Researcher: The target is a DUF6285 domain-containing protein from Gammaproteobacteria. Its helices present greasy side chains among polar and charged ones, so how does a minibinder cover the former while accommodating the latter?

Target: MYSAPPHAQEMISALSRFIRNDVIPQLQPYQQFQSKVAINLLEILRREFHSRGEISERQRQRLQRILDSEVDDLAQLNSQLLDKLRGGDVTCTDMLVKRHIQQSLEENLSISNPRWLEPY

Starting binder: MSRRERRRFLRLLVGIILSLGQENIYSKKFKGMKKEKEIKKKMIDQLYLALVAIDPKEAKETVKKAEKMTPQEIVDYAKKKYLN

Co-folded model of the target and the binder:
């Protein structure tokens, strides 16, 4: 997906590469650890810019179908699902709900920690 | 749900809880990120959402325990309980 200008994904990749390749080797071990944490945050942001729009649209459409709702705000849709599950109005026997939950976990992990999606 | 499907589903949940735990670490190191309280609320919501699809009694018990934990304790608990 294209993001005009600046291309955030490319800028983030360049920063990550610079820090990883040129900065970290010159640091003390504690600073290396902290810098790797910062790089991980940058990589999460890169995937966010790349994928969040499409992922959010898919999650919204599934939730609108499950809840029979015209609401567009994903946060409101998620809150409505939680409320209905807590109240028993939507049961855990609903296969659409179970599939949505699994798909959402996978989609969110693809941004936050895609290595977690790999087989053992 | 088969035993295999349940195991994979719980692994995905642990992955999300770990991601939120990492966000909590970032918030402490890099000021201006979300507060720990907000991150903990997200953890508890994710635990409930995923577990209620498997076992509503487990979901309620886990939420009750997690409300008394720090975000790192929730991470450790989820790894211990659901990764094996």
């Amino acid at each position: 997906m294209y993001s005009a200008p600046p291309h955030a994904q490319e800028m983030i990749s360049a920063l990550s590469r610079f820090i990883r390749n040129d900065v970290i080797p010159q640091l003390q071990p504690y600073q290396q650890f902290q810098s790797k944490v910062a790089i991980n945050l940058l990589e999460i942001l890169r995937r966010e810019f790349h994928s969040r729009g499409e992922i959010s649209e898919r999650q919204r459409q599934r939730l609108q179908r499950i809840l029979d709702s015209e609401v567009d705000d994903l946060a409101q849709l998620n809150s409505q699902l939680l409320d209905k599950l807590r109240g028993g109005d939507v049961t855990c026997t609903d296969m659409l709900v179970k599939r949505h939950i699994q798909q959402s976990l996978e989609e969110n992990l693809s941004i936050s920690n895609p290595r977690w999606l790999e087989p053992y | 749900m088969s035993r295999r499907e349940r195991r994979r589903f719980l692994r995905l949940l642990v992955g999300i809880i770990l991601s939120l735990g990492q966000e909590n670490i970032y918030s402490k190191k890099f000021k201006g990120m979300k507060k720990e309280k907000e991150i903990k609320k997200k953890m508890i919501d994710q635990l409930y959402l995923a577990l209620v699809a498997i076992d509503p009694k487990e979901a309620k018990e886990t939420v009750k325990k997690a409300e008394k934990m720090t975000p790192q304790e929730i991470v450790d608990y989820a790894k211990k309980k659901y990764l094996n």

Modeller: The binder's first helix lies along the target's Leu105, Leu109 and Trp116, and its second meets Leu82, Leu85 and Arg86. All structures and binding effects here are computed, not measured.

Researcher: Rate the binder substitution L18E: helps, hurts, or neutral?

Modeller: It helps, in the prediction, and becomes the baseline. Glutamate in the first helix packs against the target's Trp116 as leucine did, while binder Arg11 loses Tyr120. These contacts don't explain the gain.

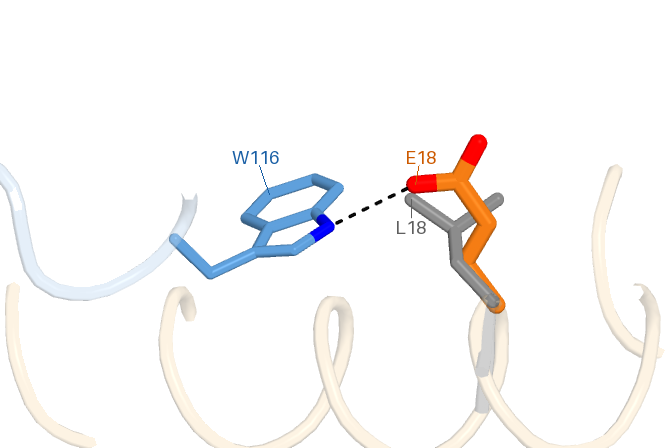
L18E beside target Trp116, with the old side chain gray, the new one orange and target residues blue. Here and below, any dashes link polar atoms that lie close in one sampled model; only those that persist from model to model count as bonds in the text.

Researcher: True or false: R11M, L12Y and F30K together strengthen binding.

Modeller: False; predicted binding gets weaker. Met11 only grazes the target's Trp116, and Tyr12 adds Leu117, but Lys30 in the loop gives up Val37 and Leu41. Binder Arg8 also loses its salt bridge to Glu106. Either loss might matter.

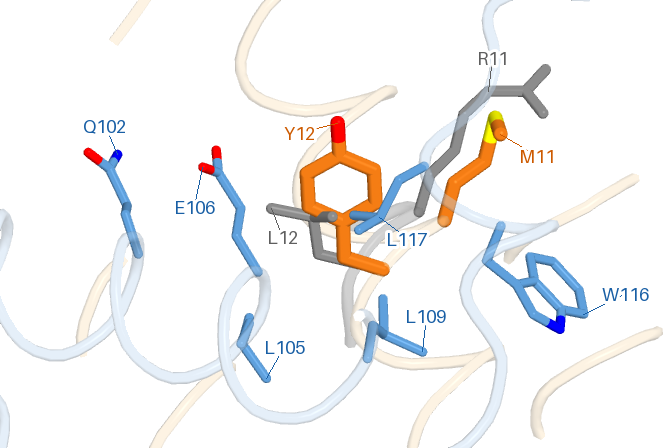
L12Y and R11M near target Leu105, Glu106, Leu109, Trp116 and Leu117.

Researcher: Could P56L give the binder a tighter hold?

Modeller: No, the modelled hold stays similar. Proline in the third helix touches the target's Cys92 and leucine finds no stable partner, so that contact seems dispensable.

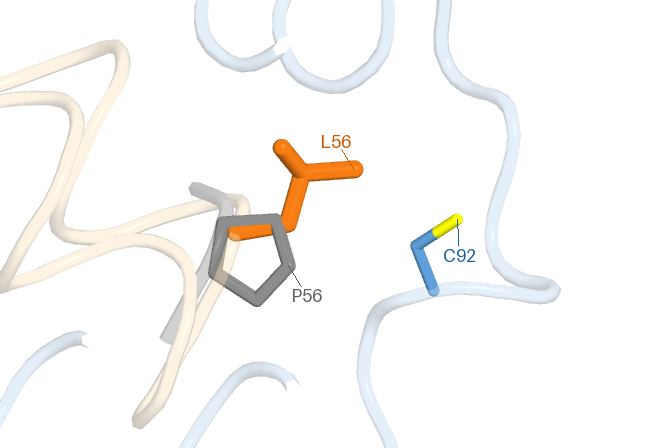
P56L near target Cys92.

Researcher: What would you expect from L12I, S19T and Y26F?

Modeller: Probably much weaker binding. Ile12 adds the target's Leu117, Thr19 shifts its hydrogen bond from Ser112 to Asn113, and Phe26 loses the one to Asn40. Two beta-branched residues might strain the first helix, but no substitution is isolated.

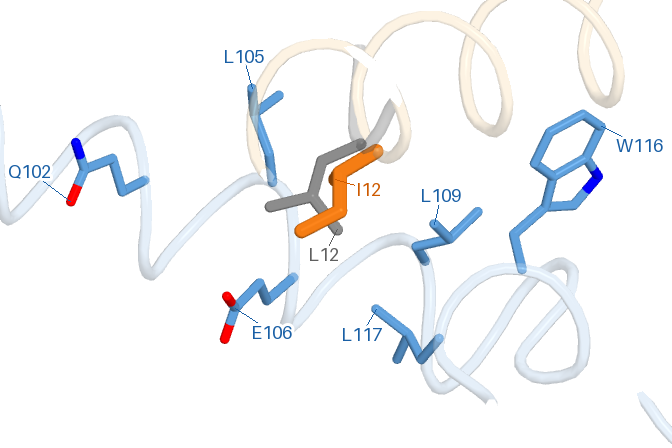
L12I among target Leu105, Glu106, Leu109 and Leu117.

Researcher: Tell me if I16L, E18K and S19D compromise binding.

Modeller: Yes, predicted binding is badly compromised. Leu16 loses the target's Asn108, Lys18 stays on Trp116, and Asp19 hydrogen-bonds to Asn113 as well as Ser112. The extra bond may not repay lost packing and two charge changes.

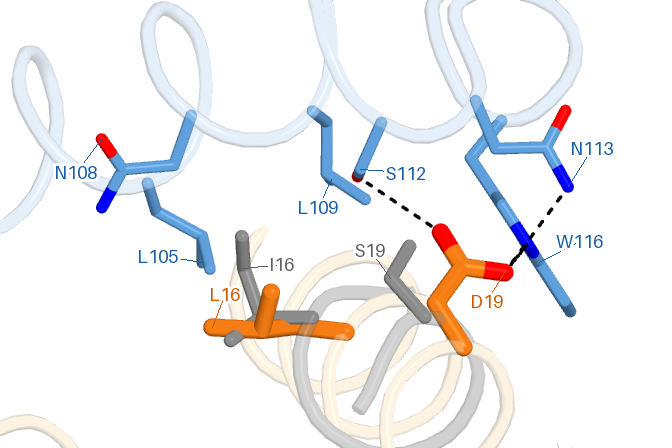
I16L and S19D near target Leu105, Asn108, Leu109, Ser112 and Asn113.

Researcher: Does L83M help, hurt, or neither?

Modeller: It is predicted to be neutral. Both hydrophobic side chains reach the target's Trp116 from the fourth helix.

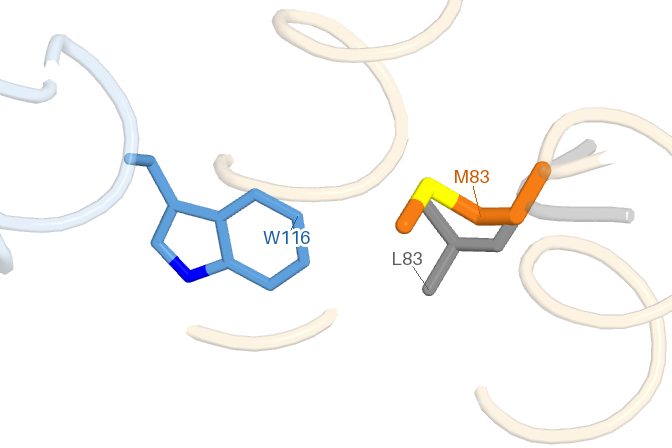
L83M beside target Trp116.

Researcher: True or false: Y26R strengthens binding.

Modeller: True, predicted binding improves, making this mutant the baseline. Tyrosine in the first helix packs on the target's Val37 and Leu41 and hydrogen-bonds to Asn40. Arginine keeps only Leu41, so the contacts leave the gain unexplained.

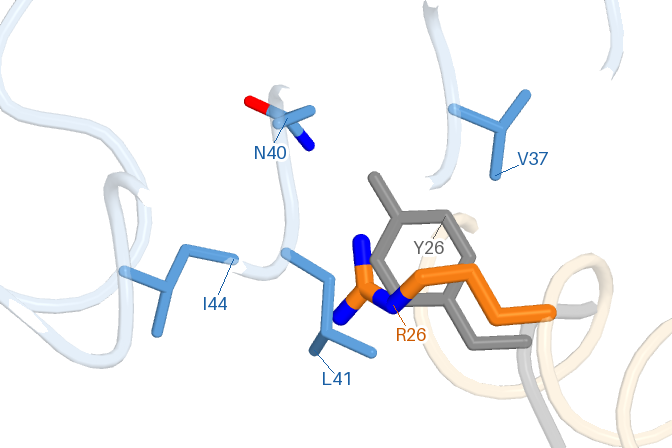
Y26R near target Val37, Asn40 and Leu41.

Researcher: Could L13E, E18R and S19D tighten the hold?

Modeller: No, the modelled hold is far looser. Position 13 still only brushes the target's Leu105, Arg18 stays on Trp116, and Asp19 keeps the bond to Ser112, while binder Leu83 leaves Trp116. Positive charge at 18 again accompanies aspartate at 19, so their effects can't be separated.

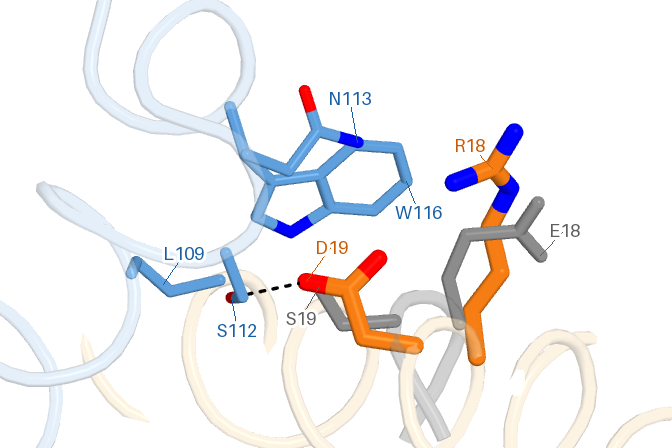
S19D and E18R near target Ser112, Asn113 and Trp116.

Researcher: What should R26K do to binding, if anything?

Modeller: Probably weaken it. Lysine keeps the target's Leu41 and regains Val37 and the Asn40 hydrogen bond. Positive charge alone apparently doesn't account for arginine's advantage, and more contacts need not mean a better design.

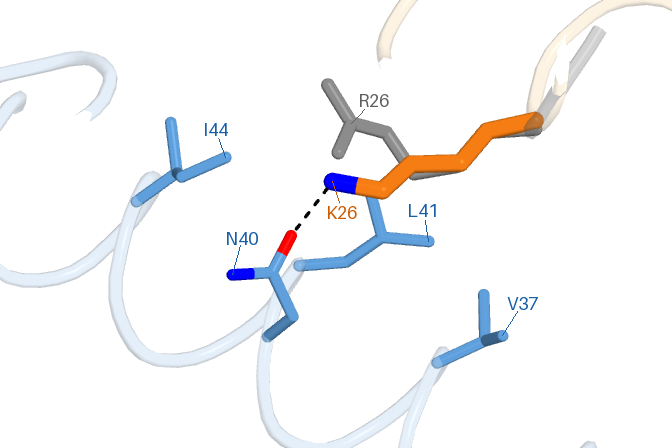
R26K near target Val37, Asn40 and Leu41.

Researcher: Tell me if Y48F compromises binding.

Modeller: No, predicted binding is intact, though no better. Either ring packs from the second helix against the target's Leu85 and Arg86, suggesting the hydroxyl is unnecessary.

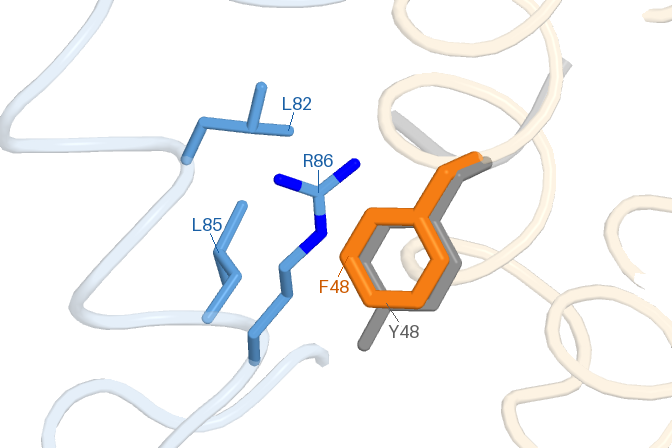
Y48F beside target Leu82, Leu85 and Arg86.

Researcher: Rate R11V, D45I and V52G together.

Modeller: Neutral, as modelled. Val11 keeps the target's Trp116, Ile45 gives up Leu82 and the Arg86 salt bridge, and Gly52 leaves Leu85. Those contacts may be expendable, or offset by binder Leu12 reaching Gln102.

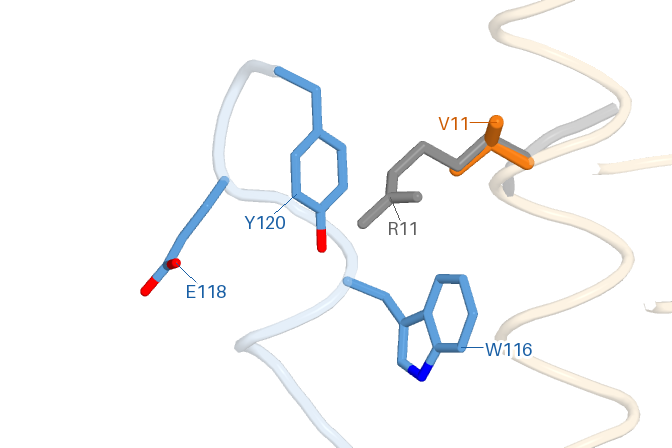
R11V near target Trp116, Glu118 and Tyr120.

Researcher: True or false: F30L strengthens binding.

Modeller: False; predicted binding gets much weaker. The loop's phenylalanine has no lasting target contact in this baseline, whereas leucine touches Val37 and binder Arg26 gains a bond to Asn40. The ring may support the loop's shape, but the contacts give no reason for the drop.

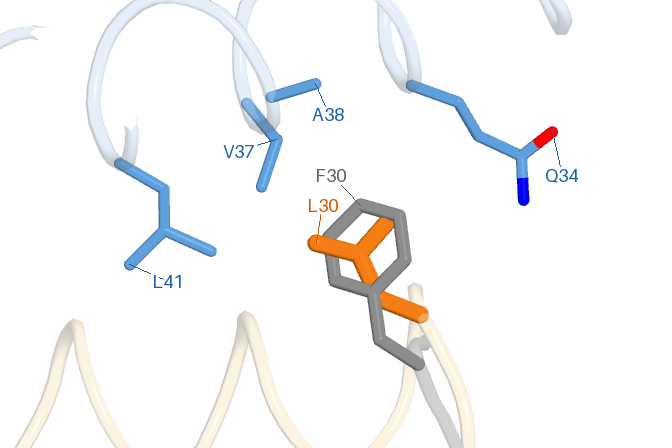
F30L near target Gln34, Val37, Ala38 and Leu41.

Researcher: Could S19F give a tighter hold?

Modeller: No, a looser one is predicted. Serine's hydrogen bond to the target's Ser112 becomes mere packing. Since the aspartate mutants keep that bond and still fare poorly, a small, neutral side chain may matter too.

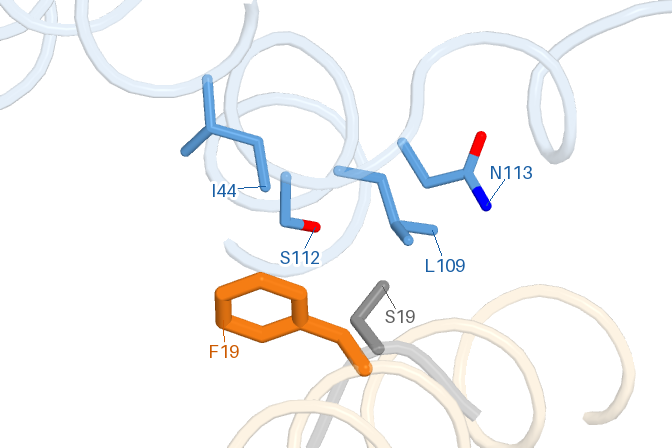
S19F near target Leu109, Ser112 and Asn113.

Researcher: What do you expect from R8N, G15V and A53I?

Modeller: Probably a large loss of binding. Asn8 trades the salt bridge with the target's Glu106 for a hydrogen bond to Tyr120. Val15 presses on Leu109, Asn113 and Trp116, which glycine hardly touches, and Ile53 reaches Lys98 and Ile101. Binder Val14 and Glu18 lose Trp116, so bulk at 15 may wedge the surfaces apart.

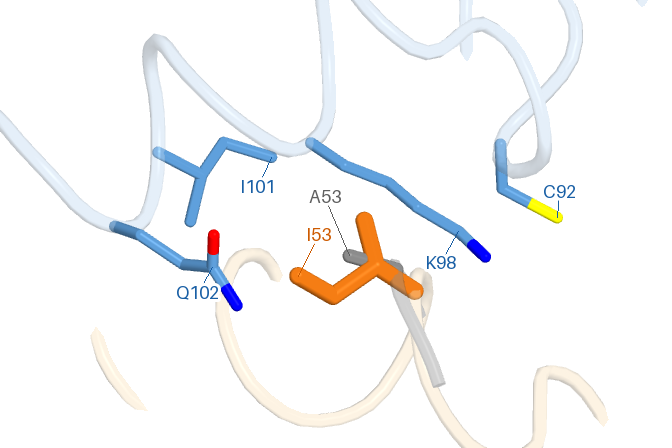
A53I near target Cys92, Lys98 and Ile101.

Researcher: Tell me if Q46R compromises binding.

Modeller: No, it is expected to stay about the same. Glutamine in the second helix only skims the target's Leu105 and arginine settles on nothing, so little seems at stake.

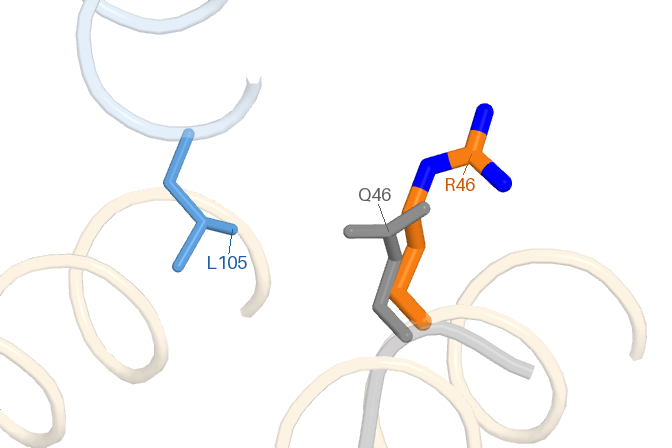
Q46R near target Leu105.

Researcher: Rate S19K, A53I and P56E together.

Modeller: They hurt greatly in the prediction. Lys19 loses the hydrogen bond to the target's Ser112, and Glu56 leaves Cys92. Ile53 packs on Lys98 and Ile101, but binder Leu49 loses Ile101 and Val52 again loses Leu85. Both the change at 19 and crowding at 53 are plausible causes.

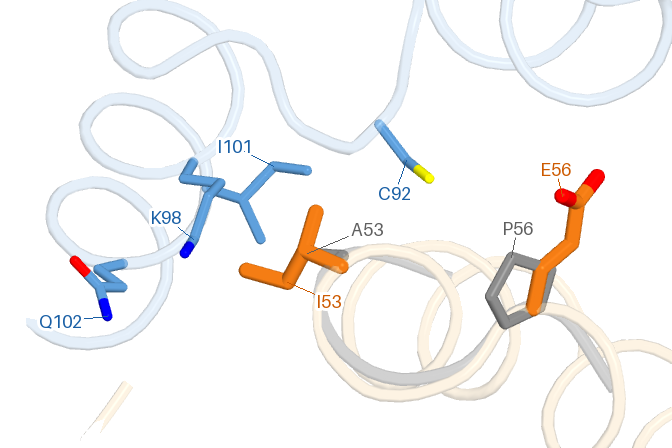
A53I and P56E near target Cys92, Lys98 and Ile101.

Researcher: True or false: K29M, Y48F and A53V strengthen binding.

Modeller: True, predicted binding improves, and all three enter the baseline. Met29 in the first helix swaps a hydrogen bond to the target's Gln34 for packing on Phe33, Gln34 and Val37. Phe48 adds Leu82, and Val53 reaches Lys98 and Ile101, which alanine scarcely touches, without dislodging its neighbours. Fuller hydrophobic cover is a likely reason. Y48F alone is neutral, which points toward the other two or the combination.

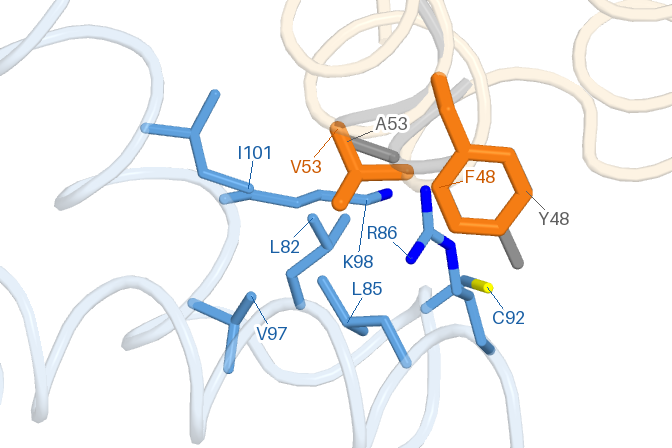
Y48F and A53V near target Leu82, Leu85, Arg86, Lys98 and Ile101.

Researcher: Could L49M tighten the hold?

Modeller: No, the computed hold stays similar. Methionine in the second helix keeps the target's Leu81 and exchanges Ile101 for Leu82, apparently an even hydrophobic trade.

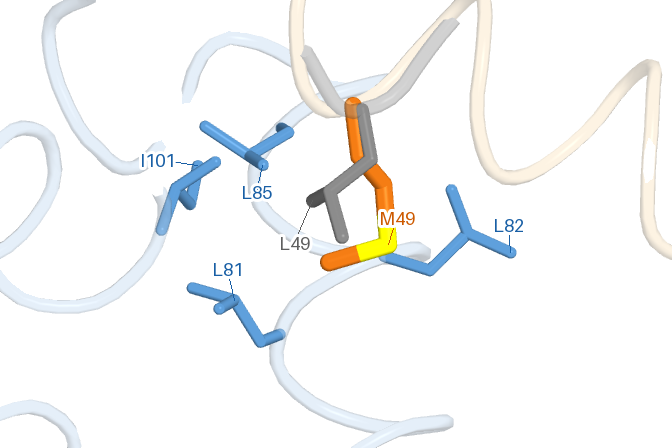
L49M among target Leu81, Leu82, Leu85 and Ile101.

Researcher: What would V52L do to binding?

Modeller: Probably nothing. Leucine touches the target's Leu85 as valine does, while binder Phe48 loses Leu85 and Leu49 loses Leu81. The extra bulk seems to buy no advantage.

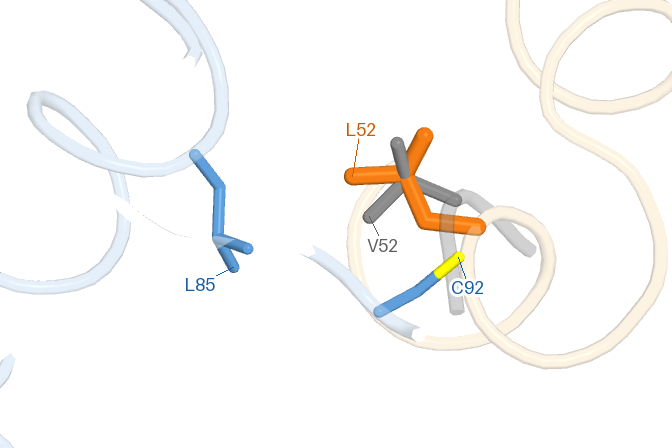
V52L near target Leu85 and Cys92.

Researcher: Which design is best overall?

Modeller: The one carrying L18E, Y26R, K29M, Y48F and A53V. Its predicted binding is far better than the start's, with a confidently modelled interface.

Final binder: MSRRERRRFLRLLVGIIESLGQENIRSKMFKGMKKEKEIKKKMIDQLFLALVVIDPKEAKETVKKAEKMTPQEIVDYAKKKYLN

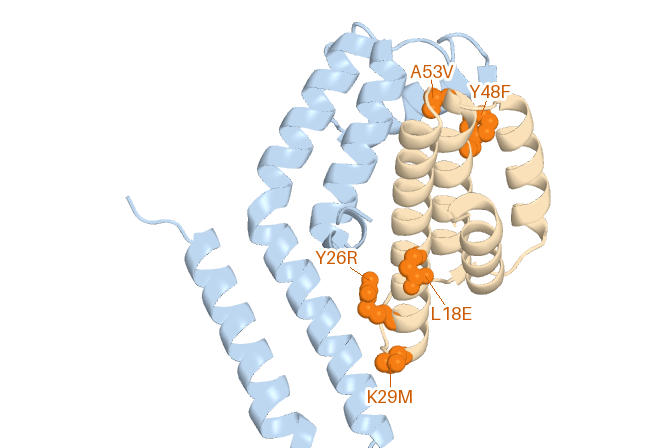
The final complex, with the target pale blue, the binder pale orange and side chains that differ from the start as orange spheres.

Researcher: So what does this target want from a binder?

Modeller: The predictions favor a hydrophobic first-helix face, with binder Phe9, Leu12 and Ile16 covering the target's Ile101, Leu105 and Leu109, and Arg8 pairing with Glu106. Around the target's Trp116, Ser112 and Leu41, they favor binder Glu18, Ser19 and Arg26, respectively, with Phe30 retained in the loop. The best design also places Met29 against the target's Phe33 and Val37, and hydrophobic residues at binder positions 48, 49 and 53 against Leu81, Leu82, Leu85 and Ile101. Binder positions 46, 52, 56 and 83 appear more forgiving.

They disfavor phenylalanine at binder position 19, lysine at 26 and leucine at 30. On evidence from combined substitutions only, they also argue against other replacements of Ser19, bulk at 15, positive charge at 18 and isoleucine at 53.